# Two Helices Against a Tryptophan Loop: Worked Problems in Binder Design

A tryptophan on an exposed loop is the most distinctive feature of this site. It offers a broad aromatic surface that a binder can cover, and close by lies a helical face that mixes greasy residues with lysine, glutamine and asparagine. The target is restriction endonuclease subunit S, from Bacteria, a family best known for recognizing the DNA sequence on which its enzyme acts. The binder is a 72-residue miniprotein with two helices at the interface. Structures and outcomes alike are computed, not measured: each effect is judged from a modelled complex and how favorable its interface looks.

Target sequence: MRLGDVCTKISSGATPKGGKEAYKPFGIPLIRSQNVLDWSFTGNGLAFIDEVQAAALANVEVEPHDILLNITGDSVARACMVPGWCTPARVNQHVFIVRPGSDLDPTFLLCFLQSSKPLLLKLASSGATRNALTKGMIEDLEVELPDIETQRAIASLIGQIQQKIILNQQINDYLAA

Starting binder sequence: SLLERLLEPYALASGILDAIMAAHHHHHHHHHHDDDDDEELREEAQELIVLLFEEAREIFEEEKEKRRRRRR

Predicted starting complex, target first:
Amino acid sequence: MRLGDVCTKISSGATPKGGKEAYKPFGIPLIRSQNVLDWSFTGNGLAFIDEVQAAALANVEVEPHDILLNITGDSVARACMVPGWCTPARVNQHVFIVRPGSDLDPTFLLCFLQSSKPLLLKLASSGATRNALTKGMIEDLEVELPDIETQRAIASLIGQIQQKIILNQQINDYLAA
Amino acid sequence: SLLERLLEPYALASGILDAIMAAHHHHHHHHHHDDDDDEELREEAQELIVLLFEEAREIFEEEKEKRRRRRR
């Protein structure tokens, strides 16, 4: 089936008027490609906008469990799940929101996009604009979906391994300090 | 069932991850801490996750193909 048929949103946002000079010291997060790493999100350099700026970007509000996908530049095809603390937020033009529908588990979607990264890089390099993924390219990705209970079982196993990685990194950081 | 077929790949992946983490932790105790080593560990662990996911998809595709053949 097509990925677009099982997602409720695939879209990017925009940079607020004034560019970087219009960002605020705090407020509503504006997520940029630098915040999206493979499998993880970083708050380093996170930009903020005020409520007026966010209202102009209401069509690209980031919700819990959204998958963020970089679609331009050197970081193209990096993907992660947005952390709960960083919602509600907005994205700029370099990040897709990929929102799973009720038949697609969010962790399964992240795994699918990460396993598809070689294909995504090939698609990005083959378009009229180099290092760019289009909405159509993402919507047209072919995905084989087991039933939702099977997806959740697979996601649970992968999540346990992810938690082992995260916990070991935190312990190592503590001991090194 | 599909879940039963996933237990072996999961157990193998979890054991390999434990070994990778143990070896990396031991290395840090004997050598100066290095950000490149931490990034390599993360990349190896992330590749393992992708391999587990791909194995799970292959098992699912095999079960789907068997069910389609039985319906004929």
């Amino acid at each position: 089936m097509r990925l677009g048929d099982v997602c409720t949103k695939i879209s990017s946002g925009a940079t607020p008027k004034g560019g970087k000079e219009a960002y605020k010291p705090f407020g509503i997060p504006l997520i940029r490609s630098q915040n999206v790493l493979d499998w993880s999100f970083t708050g380093n350099g996170l930009a903020f906008i005020d409520e007026v700026q966010a209202a102009a970007l209401a069509n690209v509000e980031v919700e819990p469990h959204d998958i963020l996908l970089n679609i331009t530049g050197d970081s193209v095809a990096r993907a992660c799940m947005v952390p709960g603390w960083c919602t509600p937020a907005r994205v700029n033009q370099h990040v897709f929101i990929v929102r799973p529908g009720s038949d697609l588990d969010p962790t399964f979607l992240l795994c699918f996009l990460q396993s598809s990264k070689p294909l995504l890089l090939k698609l990005a390099s083959s378009g009229a604009t180099r290092n760019a993924l289009t909405k159509g390219m993402i919507e047209d990705l072919e995905v084989e979906l087991p039933d939702i209970e099977t997806q959740r079982a697979i996601a649970s196993l992968i999540g346990q391994i992810q938690q082992k990685i995260i916990l070991n990194q935190q312990i190592n950081d503590y001991l090194a300090a | 069932s599909l879940l039963e077929r996933l237990l072996e790949p999961y157990a193998l992946a979890s054991g390999i991850l434990d070994a990778i983490m143990a070896a990396h932790h031991h290395h840090h105790h004997h050598h100066h801490h290095d950000d490149d080593d931490d990034e390599e560990l993360r990349e190896e662990a992330q590749e393992l996750i992708v391999l587990l996911f791909e194995e799970a998809r292959e098992i699912f595709e095999e079960e789907k193909e068997k069910r389609r053949r039985r319906r004929r």

The tryptophan is the target's Trp39. In the starting model, the binder's Gln46 and Ile49, both on helix 2, pack against it. Helix 1 runs along target residues 150 to 172, with Leu6 and Tyr10 on Leu157 and Asp18 paired with Lys164. Further along helix 2, Phe53 sits among Phe108, Cys111, Phe112, Ser115 and Ile154. Each trial below applies its swaps to the incumbent, the best design so far. Try to answer each question before reading on.

## The Phe108 and Pro146 pocket

Trial 1. The swaps are p.His25Asn on helix 1 and p.Arg57Met on helix 2. Is this variant predicted to show enhanced affinity over the starting design?

Prediction: Yes, greatly enhanced, and it becomes the incumbent. The binder's Arg57 makes only slight contact with Phe112 and Ser115, whereas Met57 packs against the target's Phe108, Glu144 and Pro146. His25 hydrogen-bonds to Asn172; Asn25 bonds to both Asn168 and Asn172. A likely reason is that an uncharged, flexible methionine suits the greasy surface of Phe108 and Pro146 better than arginine does, though the two swaps are not separated.

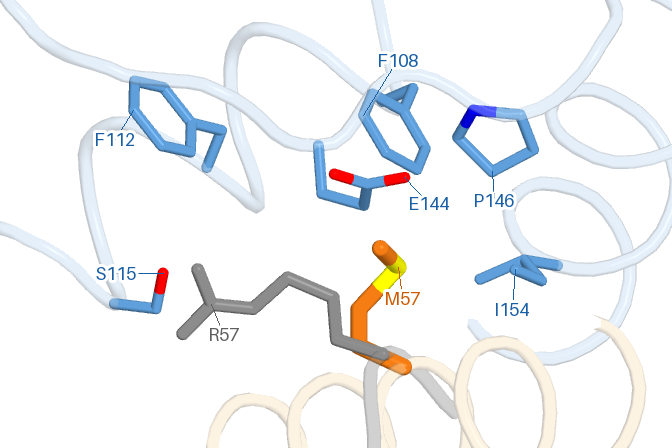
Close-up of p.Arg57Met with target residues Phe108, Phe112, Ser115, Glu144, Pro146 and Ile154; the old side chain is gray, the new one orange and the target's residues blue. Throughout, dashed lines are the polar contacts of just the one model drawn; the description keeps to bonds found in a majority of the models.

Trial 2. The swaps are p.Leu3Met, near the start of helix 1, and p.Met57Ser on helix 2. Tell me whether they affect how the binder is predicted to bind the target.

Prediction: They seem to, and binding weakens by a large margin, so the incumbent stays. Ser57 gives up the contacts with Phe108, Glu144 and Pro146 and only grazes Ile154. Met3 does gain packing on Leu157, where Leu3 had little more than a light touch on Ala153. The loss probably reflects serine being too short and polar to fill the space methionine occupied, but Leu3Met came along with it and cannot be ruled out.

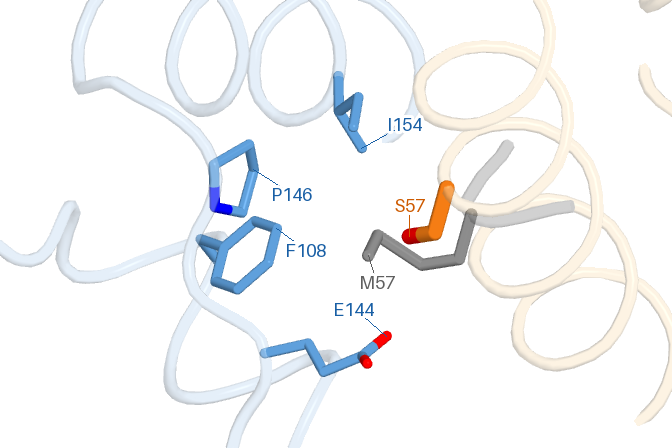
Close-up of p.Met57Ser with target residues Phe108, Glu144, Pro146 and Ile154.

## The Trp39 loop and the helix beside it

Trial 3. The swaps are p.Ile49Lys, beside Trp39, and p.Glu61Arg, near the target's Glu144. Both are on helix 2. Is the variant still predicted to hold onto the target as well as before?

Prediction: Yes, and even better, so it replaces the incumbent. Lys49 keeps Ile49's packing on Trp39, Ile158, Ile161 and Gln162, adds Ile165, and hydrogen-bonds to Gln162. Glu61 makes little contact with Glu144, while Arg61 packs on it and forms a salt bridge. Replacing a like charge with an opposite one plausibly helps at position 61, but the gain belongs to the pair.

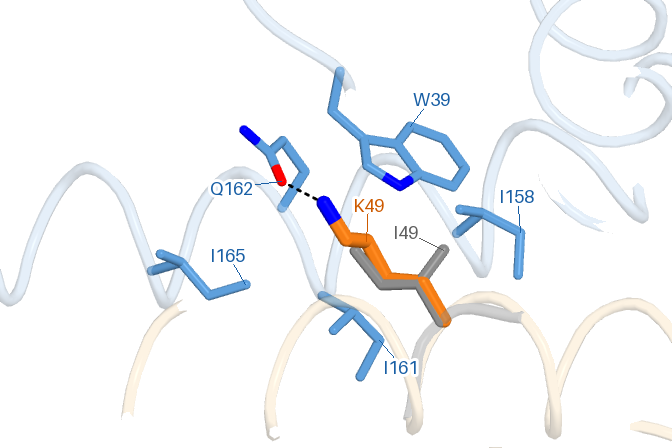
Close-up of p.Ile49Lys with target residues Trp39, Ile158, Ile161, Gln162 and Ile165.

Trial 4. The swaps are p.Lys49Arg and p.Ala56Ile, both on helix 2, the second facing the target's Ile154. Are they predicted to weaken the interaction between the binder and the target?

Prediction: Yes, they weaken it, and the incumbent stays. Arg49 preserves the hydrogen bond to Gln162 and most of the packing, losing only Ile165. Ile56 still packs on Ile154, as Ala56 does. Elsewhere, Leu2 comes away from Thr150 and Phe53 from Ile158. These shifts are modest, and they do not show which swap is responsible.

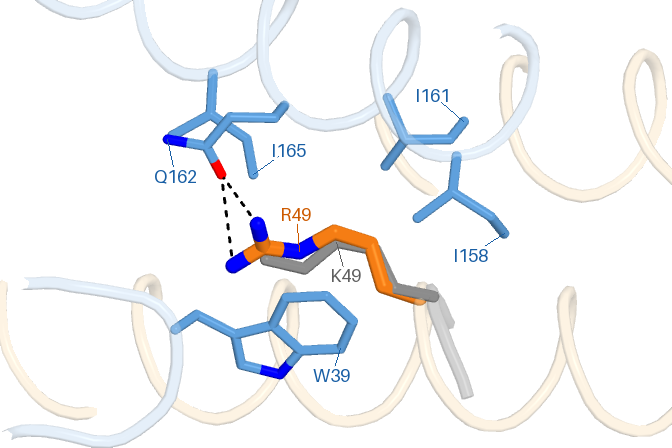
Close-up of p.Lys49Arg with target residues Trp39, Ile158, Ile161, Gln162 and Ile165.

Trial 5. The swaps are p.Leu41Glu, near the target's Asn168, and p.Lys49Leu, both on helix 2. Is this variant predicted to show enhanced affinity over the incumbent?

Prediction: No, it is comparable, and the incumbent stays. Glu41 hydrogen-bonds to Asn168 and Asn172, which Leu41 hardly reached, but Asn25 loses its own bonds to those same two residues. Leu49 still packs on Trp39, Ile161, Gln162 and Ile165, without Lys49's hydrogen bond to Gln162 or its contact with Ile158. Perhaps the polar gains and losses roughly cancel.

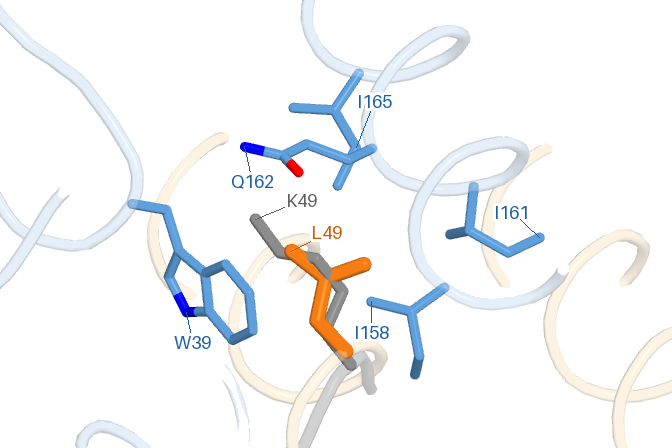
Close-up of p.Lys49Leu with target residues Trp39, Ile158, Ile161, Gln162 and Ile165.

Trial 6. The swaps are p.His28Val, on helix 1 and away from the target, and p.Gln46Ser, on helix 2 beside Trp39. Tell me whether they affect how the binder is predicted to bind the target.

Prediction: They seem to, and binding improves, giving a new incumbent. Gln46 packs on Trp39; Ser46 hydrogen-bonds to it instead. Leu17 gains packing on Ile161, and Phe60 gains Thr150. Neither His28 nor Val28 has steady contact with the target. The small polar serine may suit the edge of the tryptophan, but the contacts alone do not account for the whole gain or divide it between the swaps.

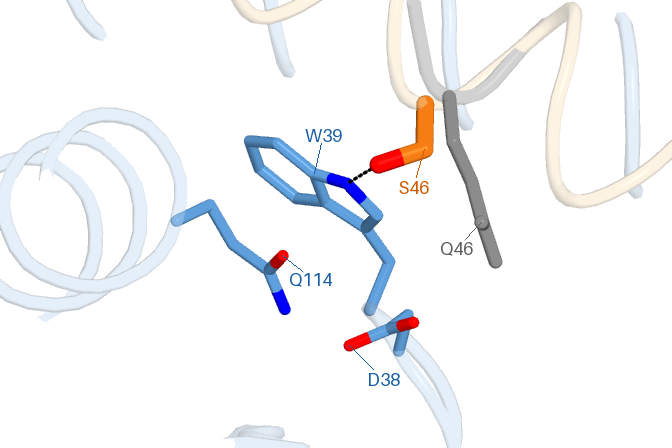
Close-up of p.Gln46Ser with target residues Asp38, Trp39 and Gln114.

Trial 7. The swaps are p.Leu17Glu, in the middle of helix 1, and p.Lys49Leu on helix 2. Is the variant still predicted to hold onto the target as well as before?

Prediction: No, it holds on far less well, and the incumbent stays. Leu17 packs on the target's Ile161, Lys164 and Ile165; Glu17 has no steady contact at all. The modelled binder also shifts its placement, and both Leu6 and Tyr10 lose Leu157. A charged side chain is probably a poor substitute for leucine beside two isoleucines. The Lys49Leu swap came out level in different company earlier, which points suspicion at Glu17 without proving it.

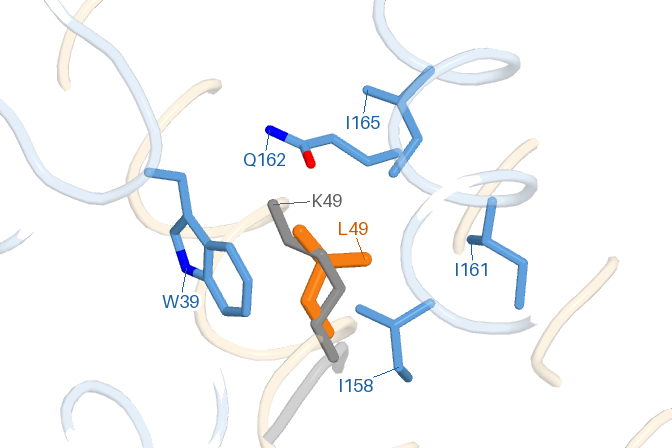
Close-up of p.Lys49Leu with target residues Trp39, Ile158, Ile161, Gln162 and Ile165.

Trial 8. The swaps are p.Asp18Gln on helix 1, facing the target's Lys164, with p.Lys49His and p.Arg61Lys on helix 2. Are they predicted to weaken the interaction between the binder and the target?

Prediction: Yes, they weaken it greatly, and the incumbent stays. Asp18's salt bridge with Lys164 disappears, leaving Gln18 with only a slight touch. Lys61 still packs on Glu144 but no longer forms the salt bridge Arg61 had. His49 keeps contact with Trp39, Ile158, Ile161 and Gln162, including the hydrogen bond, but loses Ile165. Losing two charge pairs is a reasonable explanation, although the three swaps cannot be told apart.

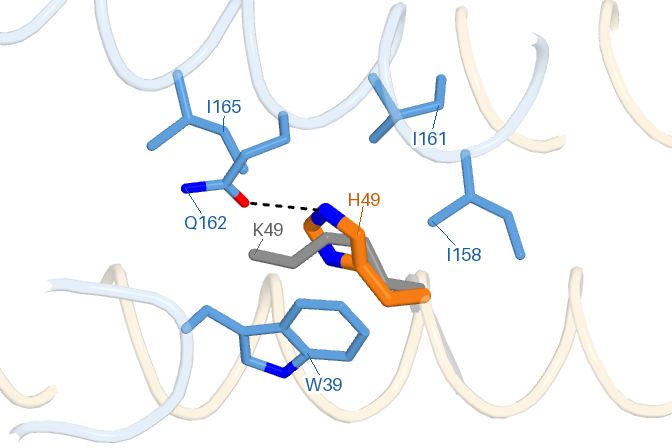
Close-up of p.Lys49His with target residues Trp39, Ile158, Ile161, Gln162 and Ile165.

## The Ser115 side and the Asn168 end

Trial 9. The swaps are p.Leu6Gln on helix 1, over the target's Leu157, and p.Val50Leu on helix 2, over Ser115. Is this variant predicted to show enhanced affinity over the incumbent?

Prediction: No, it is diminished, and the incumbent stays. Leu6 packs on Leu157, while Gln6 only brushes it and Ile154. Leu50 keeps Val50's contacts with Gln114 and Ser115 and adds Trp39. A polar glutamine is likely a weaker partner for Leu157 than leucine is, though the swap at position 50 was made at the same time.

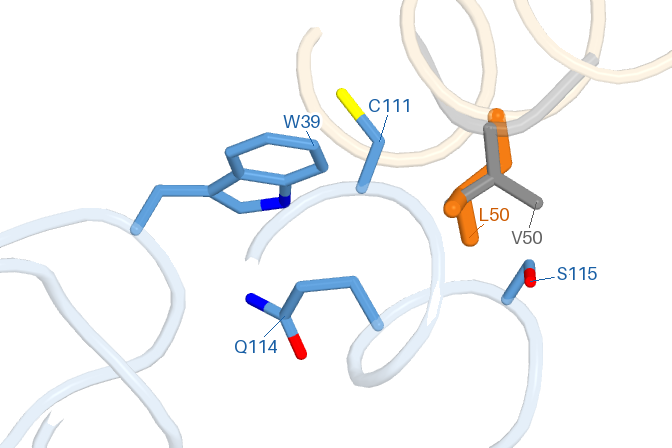
Close-up of p.Val50Leu with target residues Trp39, Cys111, Gln114 and Ser115.

Trial 10. The swaps are p.Met21Leu on helix 1, near the target's Asn168, with p.Leu51Ala and p.Glu54Leu on helix 2, the latter near Ser115. Tell me whether they affect how the binder is predicted to bind the target.

Prediction: They seem to, and binding improves, giving a new incumbent. Leu54 packs on Ser115, which Glu54 scarcely meets. Leu21 keeps Met21's packing on Asn168 but drops Lys164, and Lys49 loses Ile165. Position 51 has no steady contact before or after. The added packing from an uncharged leucine at 54 may contribute, but the three swaps arrive together and the contact changes are small.

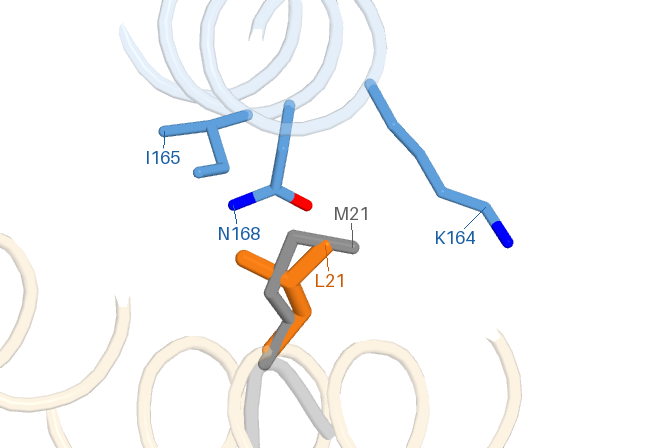
Close-up of p.Met21Leu with target residues Lys164, Ile165 and Asn168.

## The Leu157 stripe and the Thr150 end

Trial 11. The swaps are p.Ser1Gly, in the loop before helix 1, p.Tyr10Gly on helix 1, and p.Phe60Trp on helix 2, near the target's Pro146. Is the variant still predicted to hold onto the target as well as before?

Prediction: No, it holds on far less well, and the incumbent stays. Tyr10 packs on Leu157, Gln160 and Ile161 and hydrogen-bonds to Gln160; Gly10 keeps none of this. Ser14 also loses its hydrogen bond to Lys164. Trp60 retains Phe60's contacts with Glu144, Pro146 and Thr150 and adds Leu145, while position 1 touches nothing steadily in either form. The likely cause is that glycine has no side chain to replace the tyrosine ring.

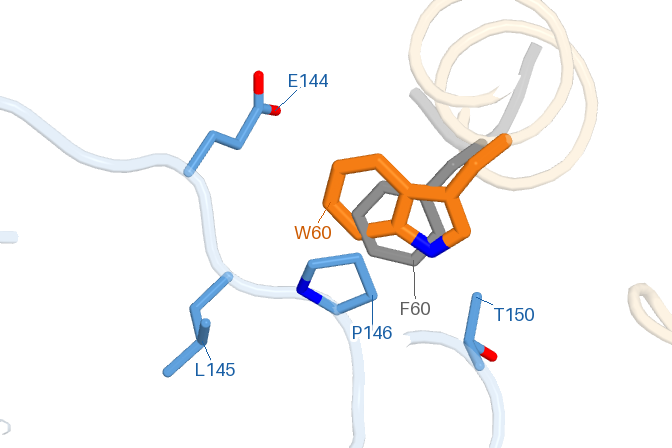
Close-up of p.Phe60Trp with target residues Glu144, Leu145, Pro146 and Thr150.

Trial 12. The swaps are p.Ser14Met on helix 1, near the target's Lys164, and p.Phe60Trp on helix 2. Are they predicted to weaken the interaction between the binder and the target?

Prediction: No, the interaction is essentially unaffected, and the incumbent stays. Met14 exchanges Ser14's hydrogen bond to Lys164 for packing on Gln160 and Ile161. Trp60 gains Leu145, while Tyr10 loses Ile161 and Met57 loses Glu144. One polar contact traded for greasy ones may simply balance out.

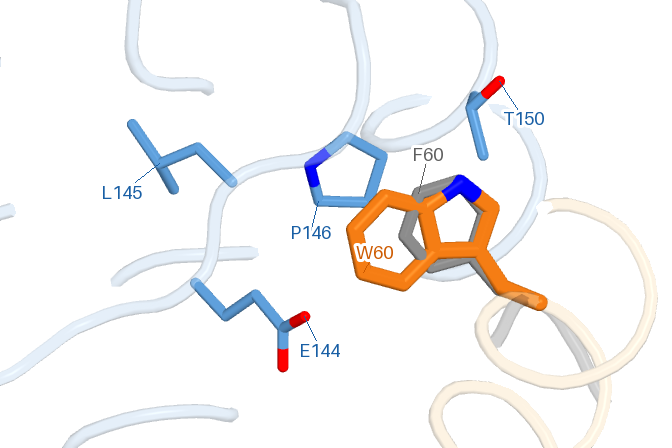
Close-up of p.Phe60Trp with target residues Glu144, Leu145, Pro146 and Thr150.

Trial 13. The swaps are p.Tyr10Gly on helix 1 and p.Phe60Trp on helix 2, with Ser1 left alone. Is this variant predicted to show enhanced affinity over the incumbent?

Prediction: No, it is greatly diminished, and the incumbent stays. Gly10 again abandons Leu157, Gln160 and Ile161, and Ser14 loses Lys164 as before. Trp60 makes the same contacts as in the previous trial, where binding was predicted to hold level. That comparison suggests that the missing tyrosine side chain, not the tryptophan, accounts for most of the loss.

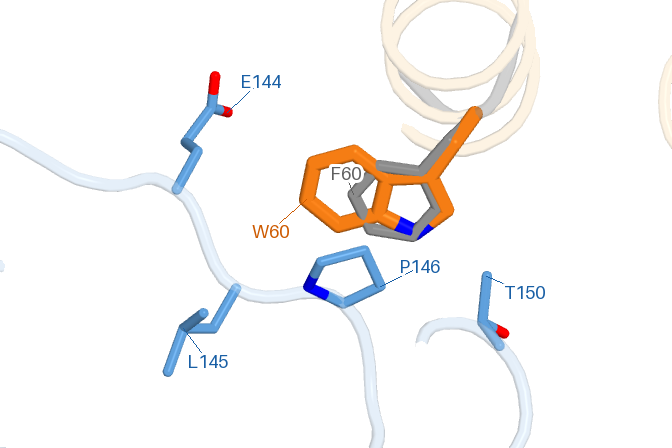
Close-up of p.Phe60Trp with target residues Glu144, Leu145, Pro146 and Thr150.

Trial 14. The swaps are p.Glu43Arg, on helix 2 but away from the target, and p.Phe60Trp. Tell me whether they affect how the binder is predicted to bind the target.

Prediction: They don't appear to, and the incumbent stays. Neither Glu43 nor Arg43 makes steady contact. Trp60 adds Leu145 to Phe60's set, and Met57 loses Glu144. Both rings are large and aromatic, which may be why one can stand in for the other here.

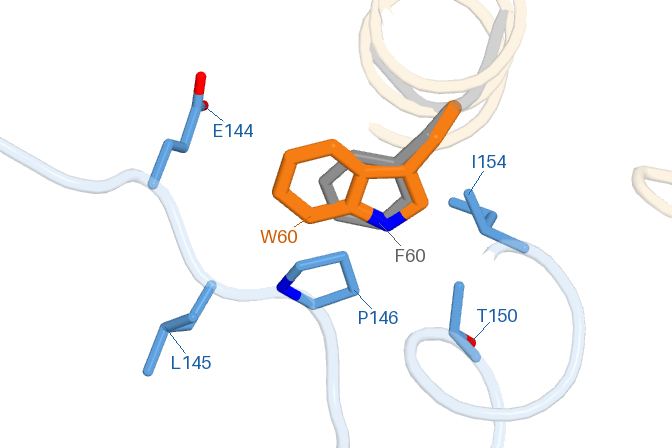
Close-up of p.Phe60Trp with target residues Glu144, Leu145, Pro146, Thr150 and Ile154.

Trial 15. The swaps are p.Pro9Ala, on helix 1 and clear of the target, and p.Phe60Trp on helix 2. Is the variant still predicted to hold onto the target as well as before?

Prediction: Yes, just as well, but no better, so the incumbent stays. Position 9 has no steady contact in either form. Trp60 gains Leu145 and Leu6 gains Ile154, while Arg42 loses Leu37 and Met57 loses Glu144. Small gains and losses of this kind fit a level result.

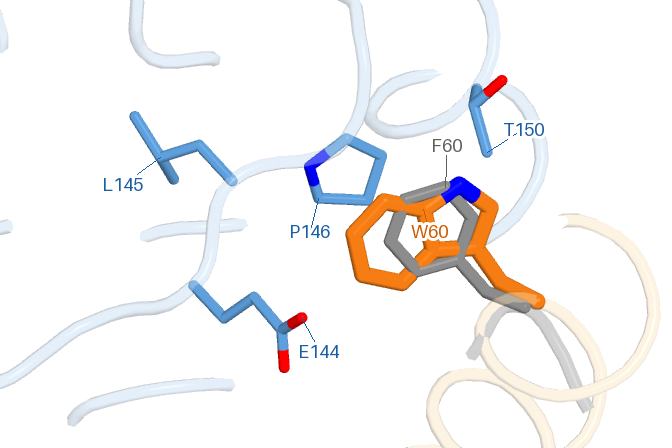
Close-up of p.Phe60Trp with target residues Glu144, Leu145, Pro146 and Thr150.

Trial 16. The swaps are p.Ser14Met on helix 1, with p.Leu41Tyr and p.Phe60Trp on helix 2. Are they predicted to weaken the interaction between the binder and the target?

Prediction: No, the interaction is essentially unaffected, and the incumbent stays. Met14 packs on Ile161 in place of Ser14's hydrogen bond to Lys164. Tyr41 only skims Ile165 and Asn168, which Leu41 does not steadily touch. Trp60 gains Leu145 once more, but Ala45 loses Ile165 and Tyr10 loses Ile161. The tyrosine's larger ring adds little contact, in keeping with the flat outcome.

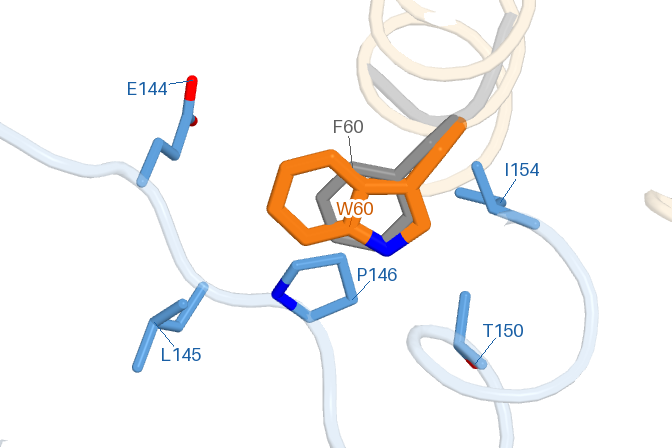
Close-up of p.Phe60Trp with target residues Glu144, Leu145, Pro146, Thr150 and Ile154.

Trial 17. The swaps are p.Tyr10Asp on helix 1, with p.Ala56Val and p.Phe60Tyr on helix 2. Is this variant predicted to show enhanced affinity over the incumbent?

Prediction: No, it is greatly diminished, and the incumbent stays. Asp10 has no steady contact, so Leu157, Gln160 and Ile161 all lose their tyrosine partner. Leu6 also leaves Leu157. Val56 still packs on Ile154, while Tyr60 keeps Glu144 and Pro146 but loses Thr150. A small charged side chain likely cannot replace an aromatic ring over Leu157 and Ile161, though the other two swaps may add to the damage.

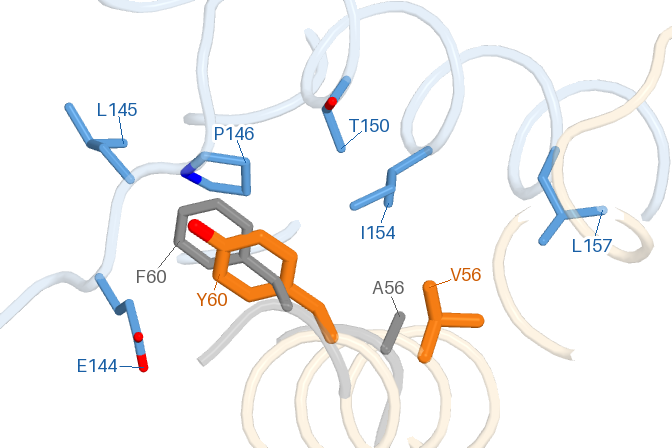
Close-up of p.Phe60Tyr and p.Ala56Val with target residues Glu144, Leu145, Pro146, Thr150, Ile154 and Leu157.

## The assembled interface

The overall best is the design that emerged from trial 10. It differs from the start by His25Asn, Arg57Met, Ile49Lys, Glu61Arg, His28Val, Gln46Ser, Met21Leu, Leu51Ala and Glu54Leu, and it is predicted to bind far better than the starting design.

Final binder sequence: SLLERLLEPYALASGILDAILAAHNHHVHHHHHDDDDDEELREEASELKVALFLEAMEIFREEKEKRRRRRR

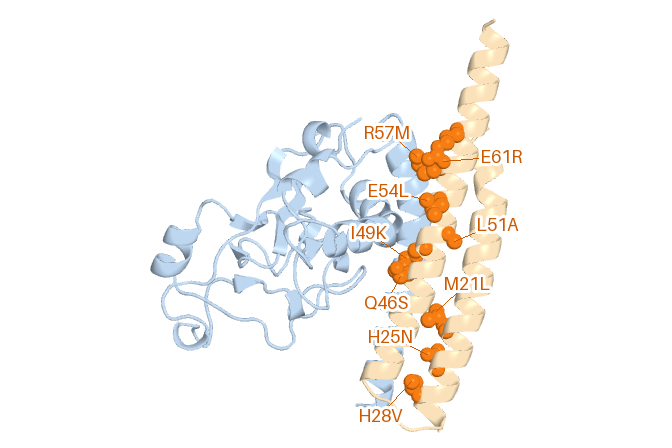
The whole final complex, with the target pale blue, the binder pale orange and the side chains that differ from the start shown as orange spheres.

## What this target wants from a binder

The predictions favor a greasy stripe on helix 1 with polar contacts at its edges. Tyr10 has the clearest support: all three variants that lose it are predicted to be far weaker, and level results for Phe60Trp with other partners make that swap an unlikely culprit in two of them. Leucines at 6 and 17 suit Leu157 and the Ile161 and Ile165 surface; polar or charged replacements there accompany losses, though never alone. Asp18 offers Lys164 an opposite charge, and Asn25 can bond with Asn168 and Asn172. Position 14 tolerates serine or methionine in the pairings tried.

On helix 2, position 57 favors a flexible, uncharged side chain such as methionine over arginine or serine, with the caution that both comparisons carried a second swap. Position 60 favors a large aromatic, with phenylalanine and tryptophan about equal. Arg61 complements Glu144. Beside Trp39, Ser46 and Lys49 belong to the best design, but leucine at 49 once came out level, so lysine is favored there, not required.

What to avoid is emptying the Tyr10 site, placing charge against the isoleucines, or giving up the charge pairs with Lys164 and Glu144. Swaps that touch nothing, such as those at 9 and 43, came with no predicted gain.